Mutating a minibinder against a Thiomonas DUF2383 protein

The target is a DUF2383 domain-containing protein from Thiomonas, possibly just one domain of it.

Target sequence: MPSRSTDPLQALKTMLDDARKAYLDTLQACDRAVRRGDDSALDALQRDAANRFAVLQHLAQQWPLRAARHTPWTMPDPAAHPSAKQPPHQ

Starting binder sequence: MSSKELYIEQLLTWLEIVKEYIVAIKAGYIRVRGKKDSSSPYFDGYISREEIRKLIELARSQLSYASEEKRKKILEIIEFLENFLKEVEAND

Co-folded model of the target and the binder:
């Protein structure tokens, strides 16, 4: 029997991925409307883009920064960075 | 503000957000994990290489419509994203 438990963090990641894809799709449609000079379509698409961006911002704000400490992410310490042997890239 | 100008503002805002996310990855805040599921090279699947490539295409498409100030910012972010993709692909 597959697990039915829905990890709230995994659910949020899925919603963020979906919202990000939808926003990008809308930006692509805006690009096409700009390129064909369709100002009426662009007005409608820009309203959609603003709404989708607001959804994305809302979801991103729910992402707990401290949850990153429960993942295998490395917690960086910029002051202790071992880059003394690697020249900075300019 | 016209719809075209508003679109360029939204695109630039998103480009800056993606750049800051990649800076966090390079500083070691976020690791890429895709060993079992190779459909996404990023941990948690927030941003894929395909999404970055699509963003670069959109940014280049809008360069001729952007103001000089915004065009310089867009070009800087395009260069950053292209360099990041080269680094990732070199480590494949």
């Amino acid at each position: 029997m597959p697990s039915r438990s829905t990890d709230p963090l995994q659910a949020l990641k899925t919603m963020l991925d979906d919202a990000r894809k939808a926003y990008l799709d809308t930006l692509q449609a805006c690009d096409r409307a700009v390129r064909r000079g369709d100002d009426s379509a662009l007005d409608a698409l820009q309203r959609d883009a603003a709404n989708r961006f607001a959804v994305l911002q809302h979801l991103a704000q729910q992402w707990p920064l401290r949850a990153a400490r429960h993942t295998p992410w490395t917690m960086p310490d910029p002051a202790a960075h071992p880059s003394a042997k690697q020249p900075p890239h300019q | 503000m016209s719809s075209k100008e508003l679109y360029i503002e939204q695109l630039l805002t998103w480009l800056e957000i993606v750049k800051e996310y990649i800076v966090a990855i390079k500083a070691g805040y976020i690791r890429v994990r895709g060993k079992k599921d190779s459909s996404s090279p990023y941990f948690d699947g927030y941003i894929s290489r395909e999404e970055i490539r699509k963003l670069i295409e959109l940014a280049r498409s809008q360069l001729s419509y952007a103001s000089e100030e915004k065009r310089k910012k867009i070009l800087e972010i395009i260069e950053f994203l292209e360099n990041f993709l080269k680094e990732v692909e070199a480590n494949d």

Every structure and binding effect described here is computed, and none is measured.

Problem: Ser61, in the binder's second helix, hydrogen-bonds to target Asp31. Is p.Ser61Lys worth making?

Solution: Probably not; binding is predicted to fall sharply, and no reliable complex emerges. Lysine complements aspartate in charge, but may be too long for this spot.

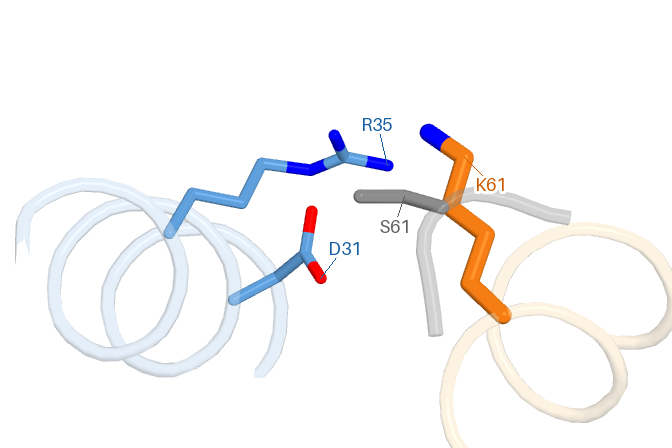
The p.Ser61Lys site beside target Asp31 and Arg35, with the old side chain gray, the new one orange and target residues blue. In every panel, a dashed line is a polar contact in that particular model; a bond that most other predictions lack is treated as absent in the text.

Problem: Next door, binder Gln62 also hydrogen-bonds to target Asp31. What does p.Gln62Phe do to the strength of the complex?

Solution: It weakens it greatly in the prediction, leaving the binder's placement uncertain. Phenylalanine has no hydrogen-bond donor to offer the carboxylate, a likely cause.

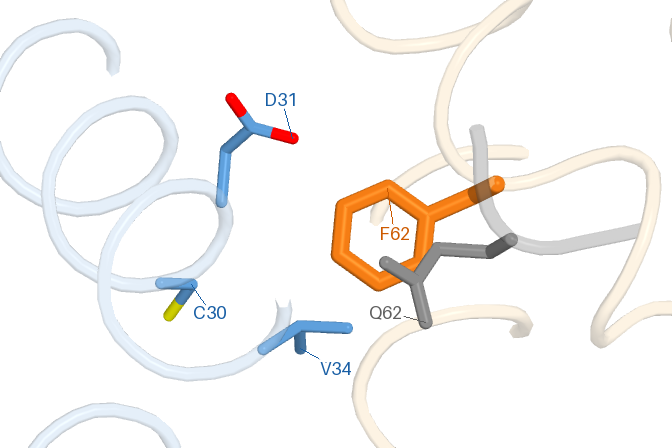
The p.Gln62Phe site with target Cys30, Asp31 and Val34.

Problem: Tyr65, farther along the binder's second helix, rests against target Val34. Does the binder hold the target better with p.Tyr65Ser?

Solution: No, predicted binding is far worse, with no dependable arrangement. Serine is presumably too small to cover the hydrophobic valine.

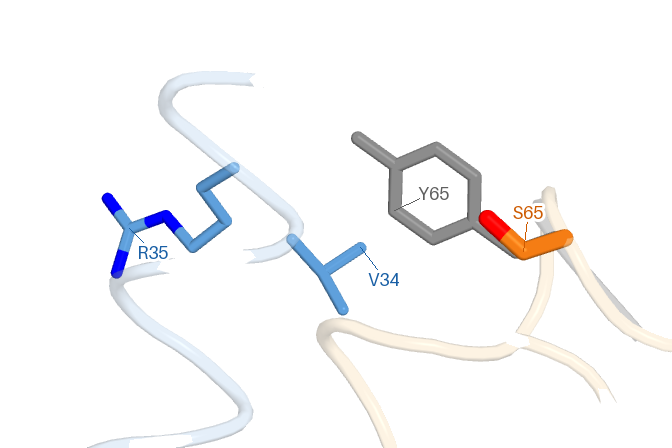
The p.Tyr65Ser variant laid onto the earlier pose, with target Val34 and Arg35.

Problem: This round returns to binder Gln62 and its bond to target Asp31. True or false: p.Gln62His binds less tightly than the running best.

Solution: True, it is expected to bind much less tightly, and its position is unresolved. Histidine can donate a hydrogen bond, but its ring may lack glutamine's reach and flexibility.

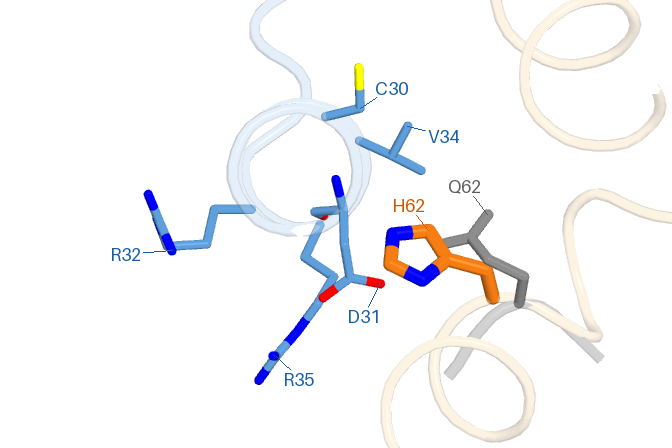
The p.Gln62His variant laid onto the earlier pose, near target Asp31, Val34 and Arg35.

Problem: Ser3, in the binder's first helix, touches target Leu42 and hydrogen-bonds to Asp43. Leu58, in its second, lies against target Leu27, Gln28 and Asp31. Can p.Ser3Lys with p.Leu58Val out-bind the running best?

Solution: No, the pair is predicted to fall far short and yields no trustworthy complex. Lysine may disrupt serine's close bond, or valine may leave a gap; the effects cannot be separated.

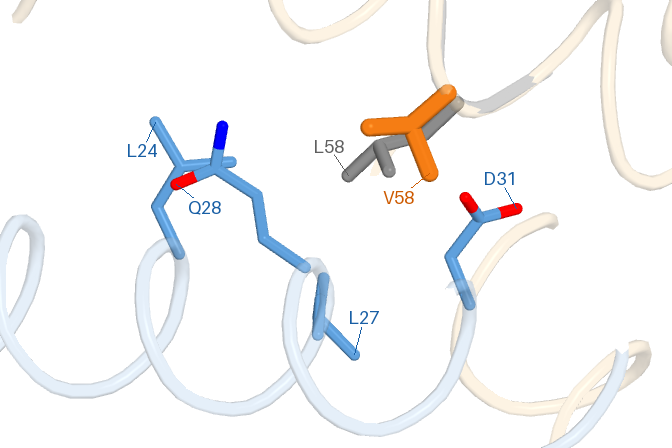
The p.Leu58Val site laid onto the earlier pose, with target Leu27, Gln28 and Asp31.

Problem: Ala27, in the binder's first helix, has no lasting target contact. Binder loop residue Tyr46 touches target Trp63 and bonds to Arg20 through its backbone. Are p.Ala27Leu and p.Tyr46Val worthwhile together?

Solution: Probably not; a drop in binding is predicted, and the binder shifts. Val46 keeps the backbone bond but loses Trp63, while the new leucine makes no steady contact. Lost aromatic packing could matter, though either mutation may be responsible.

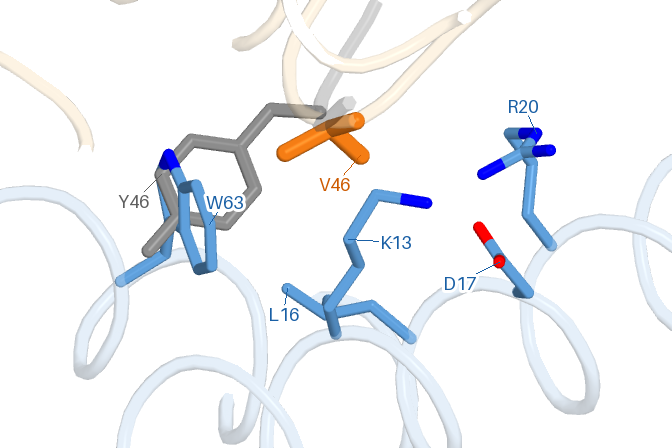
The p.Tyr46Val site with target Arg20 and Trp63.

Problem: Leu11, in the binder's first helix, only grazes target Leu27. How does p.Leu11Ile affect the strength of the complex?

Solution: It weakens it severely in the model, with no convincing placement. So slight a contact does not explain the result.

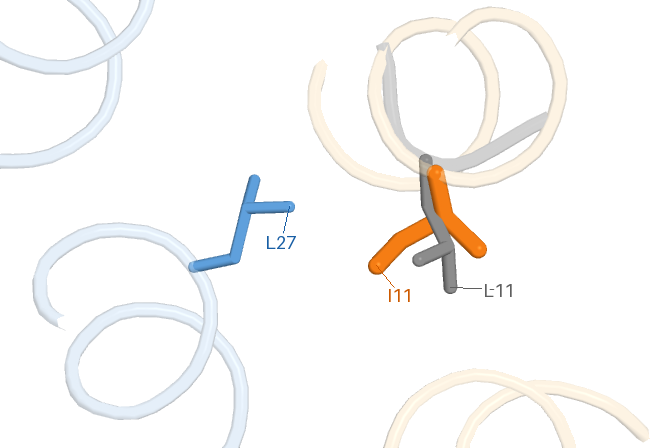
The p.Leu11Ile variant laid onto the earlier pose, beside target Leu27.

Problem: Trp14, in the binder's first helix, nestles among target Arg20, Tyr23, Leu27, Phe53 and Leu56, while binder Leu58 meets target Leu27, Gln28 and Asp31. Is binding better with p.Trp14Asn and p.Leu58Phe?

Solution: No, it is computed to be far worse, and the arrangement is uncertain. Small, polar asparagine could leave a hydrophobic patch uncovered and phenylalanine could crowd its neighbors, but neither is tested alone.

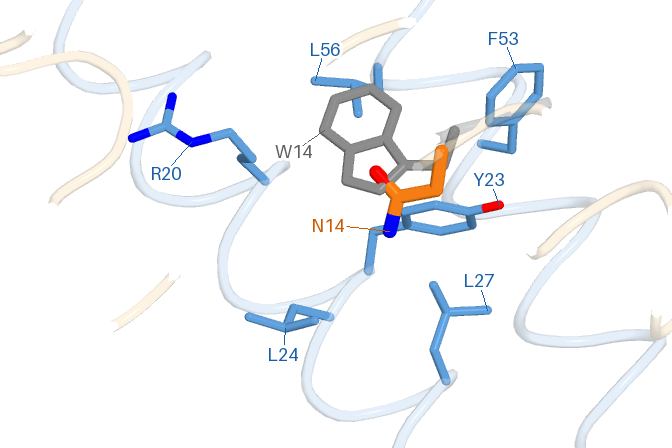
The p.Trp14Asn site laid onto the earlier pose, with target Tyr23, Leu27, Phe53 and Leu56.

Problem: Binder Gln62 is a neutral hydrogen-bond partner for target Asp31. True or false: p.Gln62Lys binds less tightly than the running best.

Solution: True, predicted binding is far weaker, without a credible complex. With phenylalanine, histidine and lysine all losing here, the site seems to depend on glutamine's particular geometry.

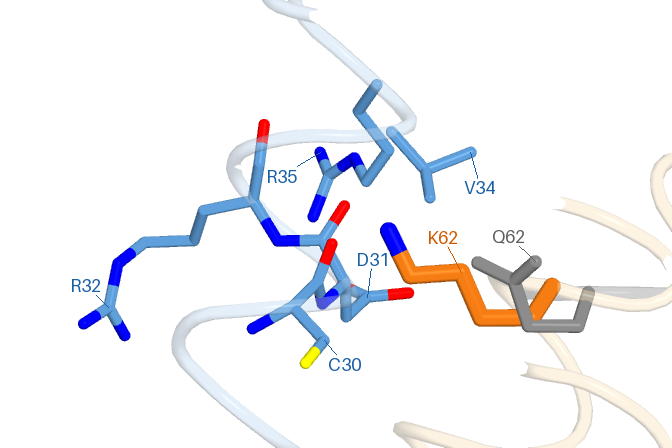
The p.Gln62Lys variant laid onto the earlier pose, near target Asp31, Arg32 and Arg35.

Problem: Leu55, in the binder's second helix, makes no consistent target contact. Can p.Leu55Phe out-bind the running best?

Solution: No, it trails far behind in the prediction and cannot be placed reliably. The contacts give no reason, though a bulkier ring might disturb the binder's own packing.

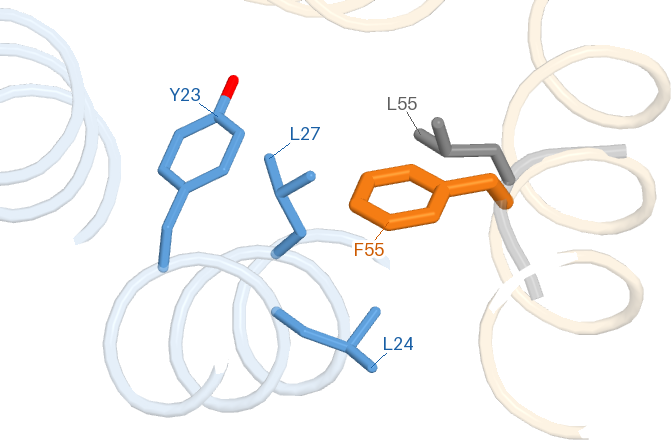
The p.Leu55Phe site with target Tyr23, Leu24 and Leu27.

Problem: Binder loop residue Asp44 brushes target Lys13. Glu51, in the binder's second helix, forms a salt bridge with target Arg20 and touches Leu24. Is it worth combining p.Asp44Tyr and p.Glu51Tyr?

Solution: Probably not; a large loss of binding is predicted, and the binder docks differently. Tyr44 has no stable contact, and Tyr51 meets target Pro76 instead. Losing the salt bridge is a plausible cause, though both mutations remove a negative charge.

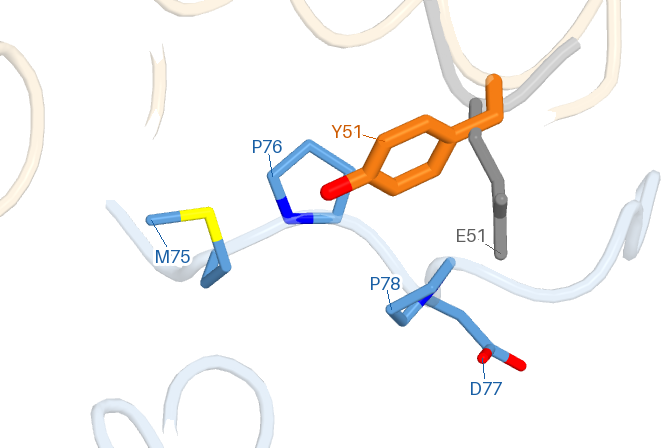
The p.Glu51Tyr site with the old binder laid onto the new pose, near target Met75, Pro76 and Asp77.

Problem: Binder Glu51 pairs with target Arg20 and lies against Leu24. What does p.Glu51Gln alone do to the complex?

Solution: It weakens it greatly, by prediction, and no clear docking position remains. Glutamine keeps nearly the same shape without the charge, suggesting that the salt bridge matters.

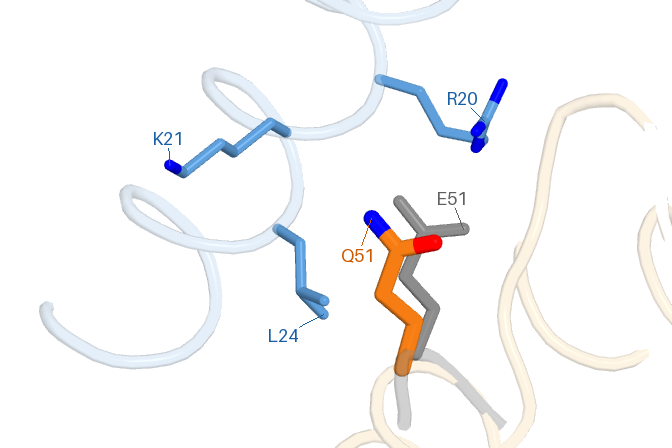
The p.Glu51Gln variant laid onto the earlier pose, with target Arg20, Lys21 and Leu24.

Problem: Binder Ser61 reaches target Asp31 with a hydrogen bond. Does the binder bind better with p.Ser61Asn?

Solution: Yes, predicted binding improves, and this variant becomes the running best. Asn61 keeps the bond and also presses against Asp31. The binder shifts, bringing its Tyr21 against target Met75. A compact amide probably fills the space more snugly than serine without needing the room lysine does.

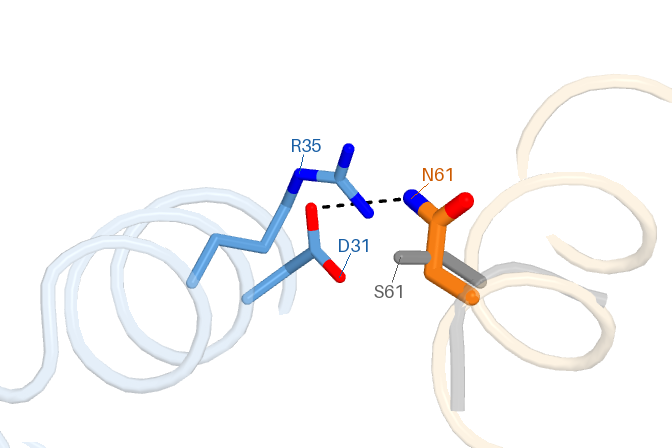
The p.Ser61Asn site with the old binder laid onto the new pose, beside target Asp31 and Arg35.

Problem: Tyr7, in the binder's first helix, hydrogen-bonds to the backbone of target Leu27 and contacts Leu27, Cys30, Asp31 and Val34. True or false: adding p.Tyr7Gly loosens binding relative to the running best.

Solution: True, binding is expected to be far looser, with no reliable placement. Glycine removes both ring and hydroxyl, and may also destabilize the helix.

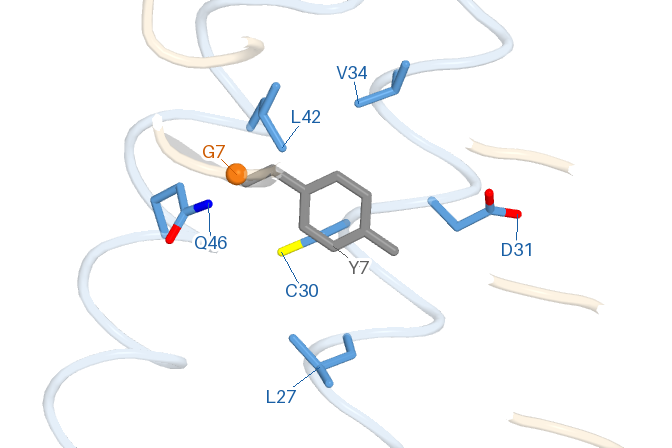
The p.Tyr7Gly variant laid onto the earlier pose, with target Leu27, Cys30, Asp31 and Val34.

Problem: Binder Leu11 still only skims target Leu27. Can p.Leu11Tyr out-bind the running best?

Solution: No, it falls short in the prediction. Tyr11 settles against Leu27 and the binder shifts, so that its Gln10 reaches target Ala50 and its Tyr65 bonds to Asp31. However, binder Tyr7 loses its bond to the Leu27 backbone and its packing with Asp31, and binder Trp14 loses Leu27. The new ring seems to displace more valuable contacts.

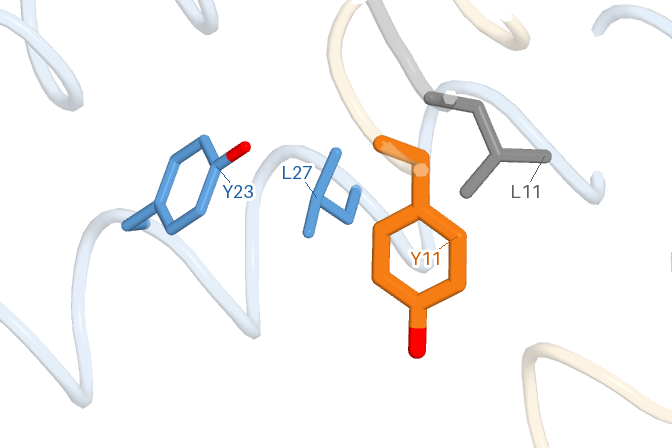
The p.Leu11Tyr site with target Tyr23 and Leu27.

Problem: Gln10, in the binder's first helix, lightly touches target Tyr23, Gln46, Ala50 and Phe53. Binder Trp14 now contacts target Arg20, Tyr23, Leu27, Phe53, Leu56, Trp73 and Met75. Are p.Gln10Arg and p.Trp14Tyr worth making together?

Solution: Probably, yes. A gain in binding is predicted, and both join Asn61 in the running best. Arg10 forms a salt bridge with target Asp77, hydrogen-bonds to the side chain and backbone of Gln46, and lies along Leu27, Ala49 and Ala50. Tyr14 keeps target Tyr23, Leu56 and Trp73.

As the binder shifts, its Leu6 and Glu9 reach target Pro78 and its Ile17 reaches Pro72, while its Tyr21 leaves Met75. Arginine's reach and charge may help, as may the smaller ring, but the credit cannot be divided.

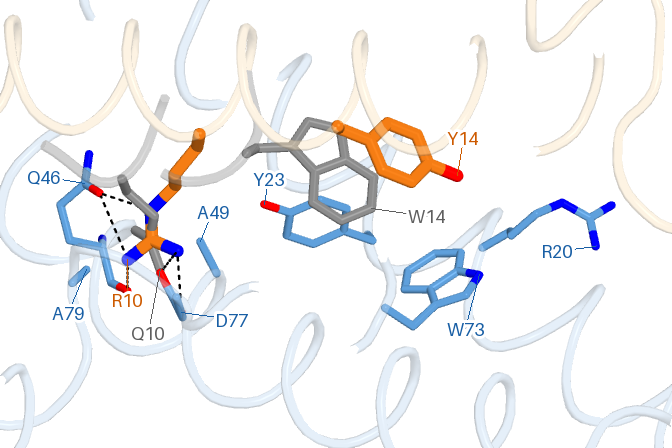
The p.Gln10Arg and p.Trp14Tyr sites with target Tyr23, Gln46, Trp73 and Asp77.

Problem: Binder Arg10 bonds to target Gln46 and Asp77, while binder loop residue Gly45 grazes target Lys13 and Arg20. What do p.Arg10Lys and p.Gly45Met do to the complex's strength?

Solution: Nothing notable is predicted, so the running best stays. Lys10 retains the Asp77 salt bridge and touches target Gln46 and Ala49, without arginine's hydrogen bonds to Gln46. Met45 finds no steady partner. Binder Ser3 gains a backbone bond to Gln46, and binder Leu6 leaves target Pro78. Keeping the charge may be enough, though the accompanying mutation clouds that inference.

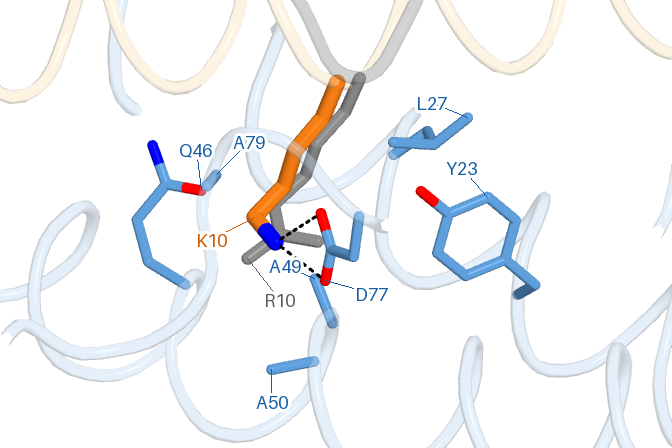
The p.Arg10Lys site with target Gln46, Ala49 and Asp77.

Problem: Besides bonding to target Gln46 and Asp77, binder Arg10 lies along Leu27, Ala49 and Ala50. Is binding better with p.Arg10Leu?

Solution: No, modelled binding is far worse. Leu10 touches only target Gln46, the binder shifts, and its Glu9 loses target Pro78. Together with the lysine result, this points to a need for a long, positive side chain that reaches Asp77.

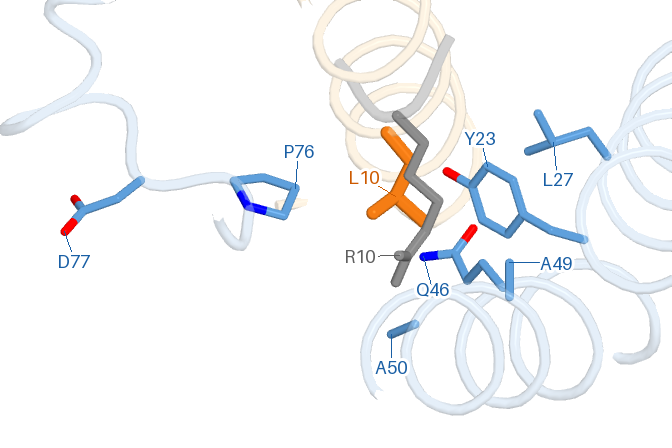
The p.Arg10Leu site with target Gln46, Ala49 and Asp77.

Problem: Binder Leu58 sits against target Leu27, Gln28 and Asp31. True or false: p.Leu58Ile binds less tightly than the running best.

Solution: False; it is predicted to bind more tightly and is kept. Ile58 touches the same residues. Elsewhere, binder Ser3 gains a backbone bond to target Gln46, Tyr7 bonds to the backbone of target Asp31, and Tyr14 reaches target Leu27. Binder Leu6, Tyr14 and Tyr46 lose target Pro78, Leu56 and Trp63, respectively. Isoleucine may seat the helices better by rearranging leucine's bulk, whereas valine and phenylalanine, tried only alongside other mutations, change that bulk.

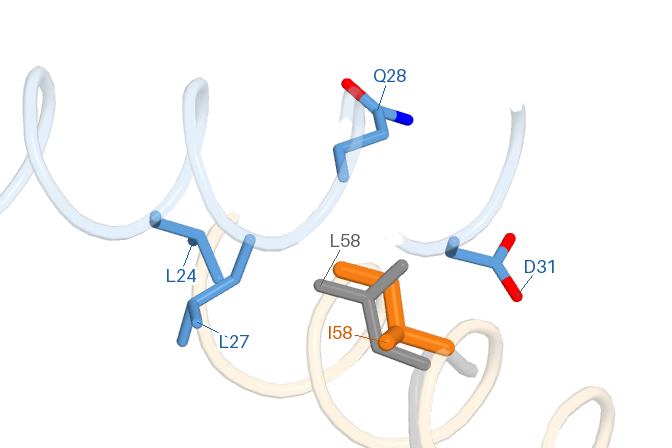
The p.Leu58Ile site with target Leu27, Gln28 and Asp31.

The best design overall carries p.Gln10Arg, p.Trp14Tyr, p.Leu58Ile and p.Ser61Asn. It is predicted to bind far better than the starting binder, through a confidently modelled interface.

Final binder sequence: MSSKELYIERLLTYLEIVKEYIVAIKAGYIRVRGKKDSSSPYFDGYISREEIRKLIEIARNQLSYASEEKRKKILEIIEFLENFLKEVEAND

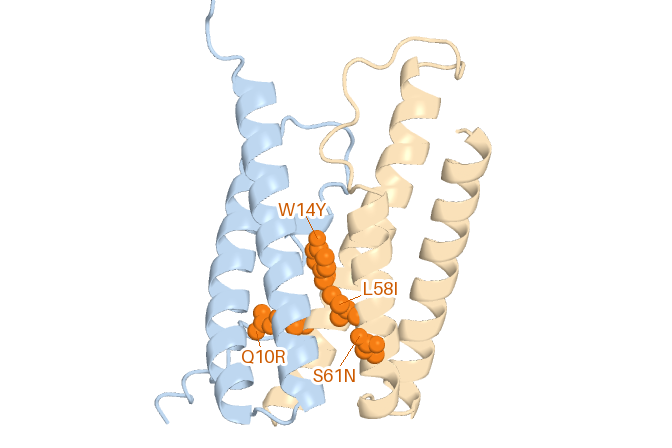
The final complex, with the target pale blue, the binder pale orange and the changed side chains as orange spheres.

The predictions favor a binder that covers the surface around target Leu27 and supplies polar partners at its edges. On the binder's first helix, that means tyrosine at 7 for packing and bonds to the target backbone, arginine or perhaps lysine at 10 for target Asp77, and an aromatic ring at 14 against target Tyr23. On the second, it means a negative charge at 51 for target Arg20, isoleucine at 58, asparagine at 61 and glutamine at 62 for target Asp31, and tyrosine at 65 over target Val34.

They disfavor stripping the rings from binder positions 7 and 65, removing the charge at 10 or 51, and offering target Asp31 a lysine from 61 or 62. They also favor leaving binder Leu11 and Leu55 alone, since even residues with little target contact can be costly to change.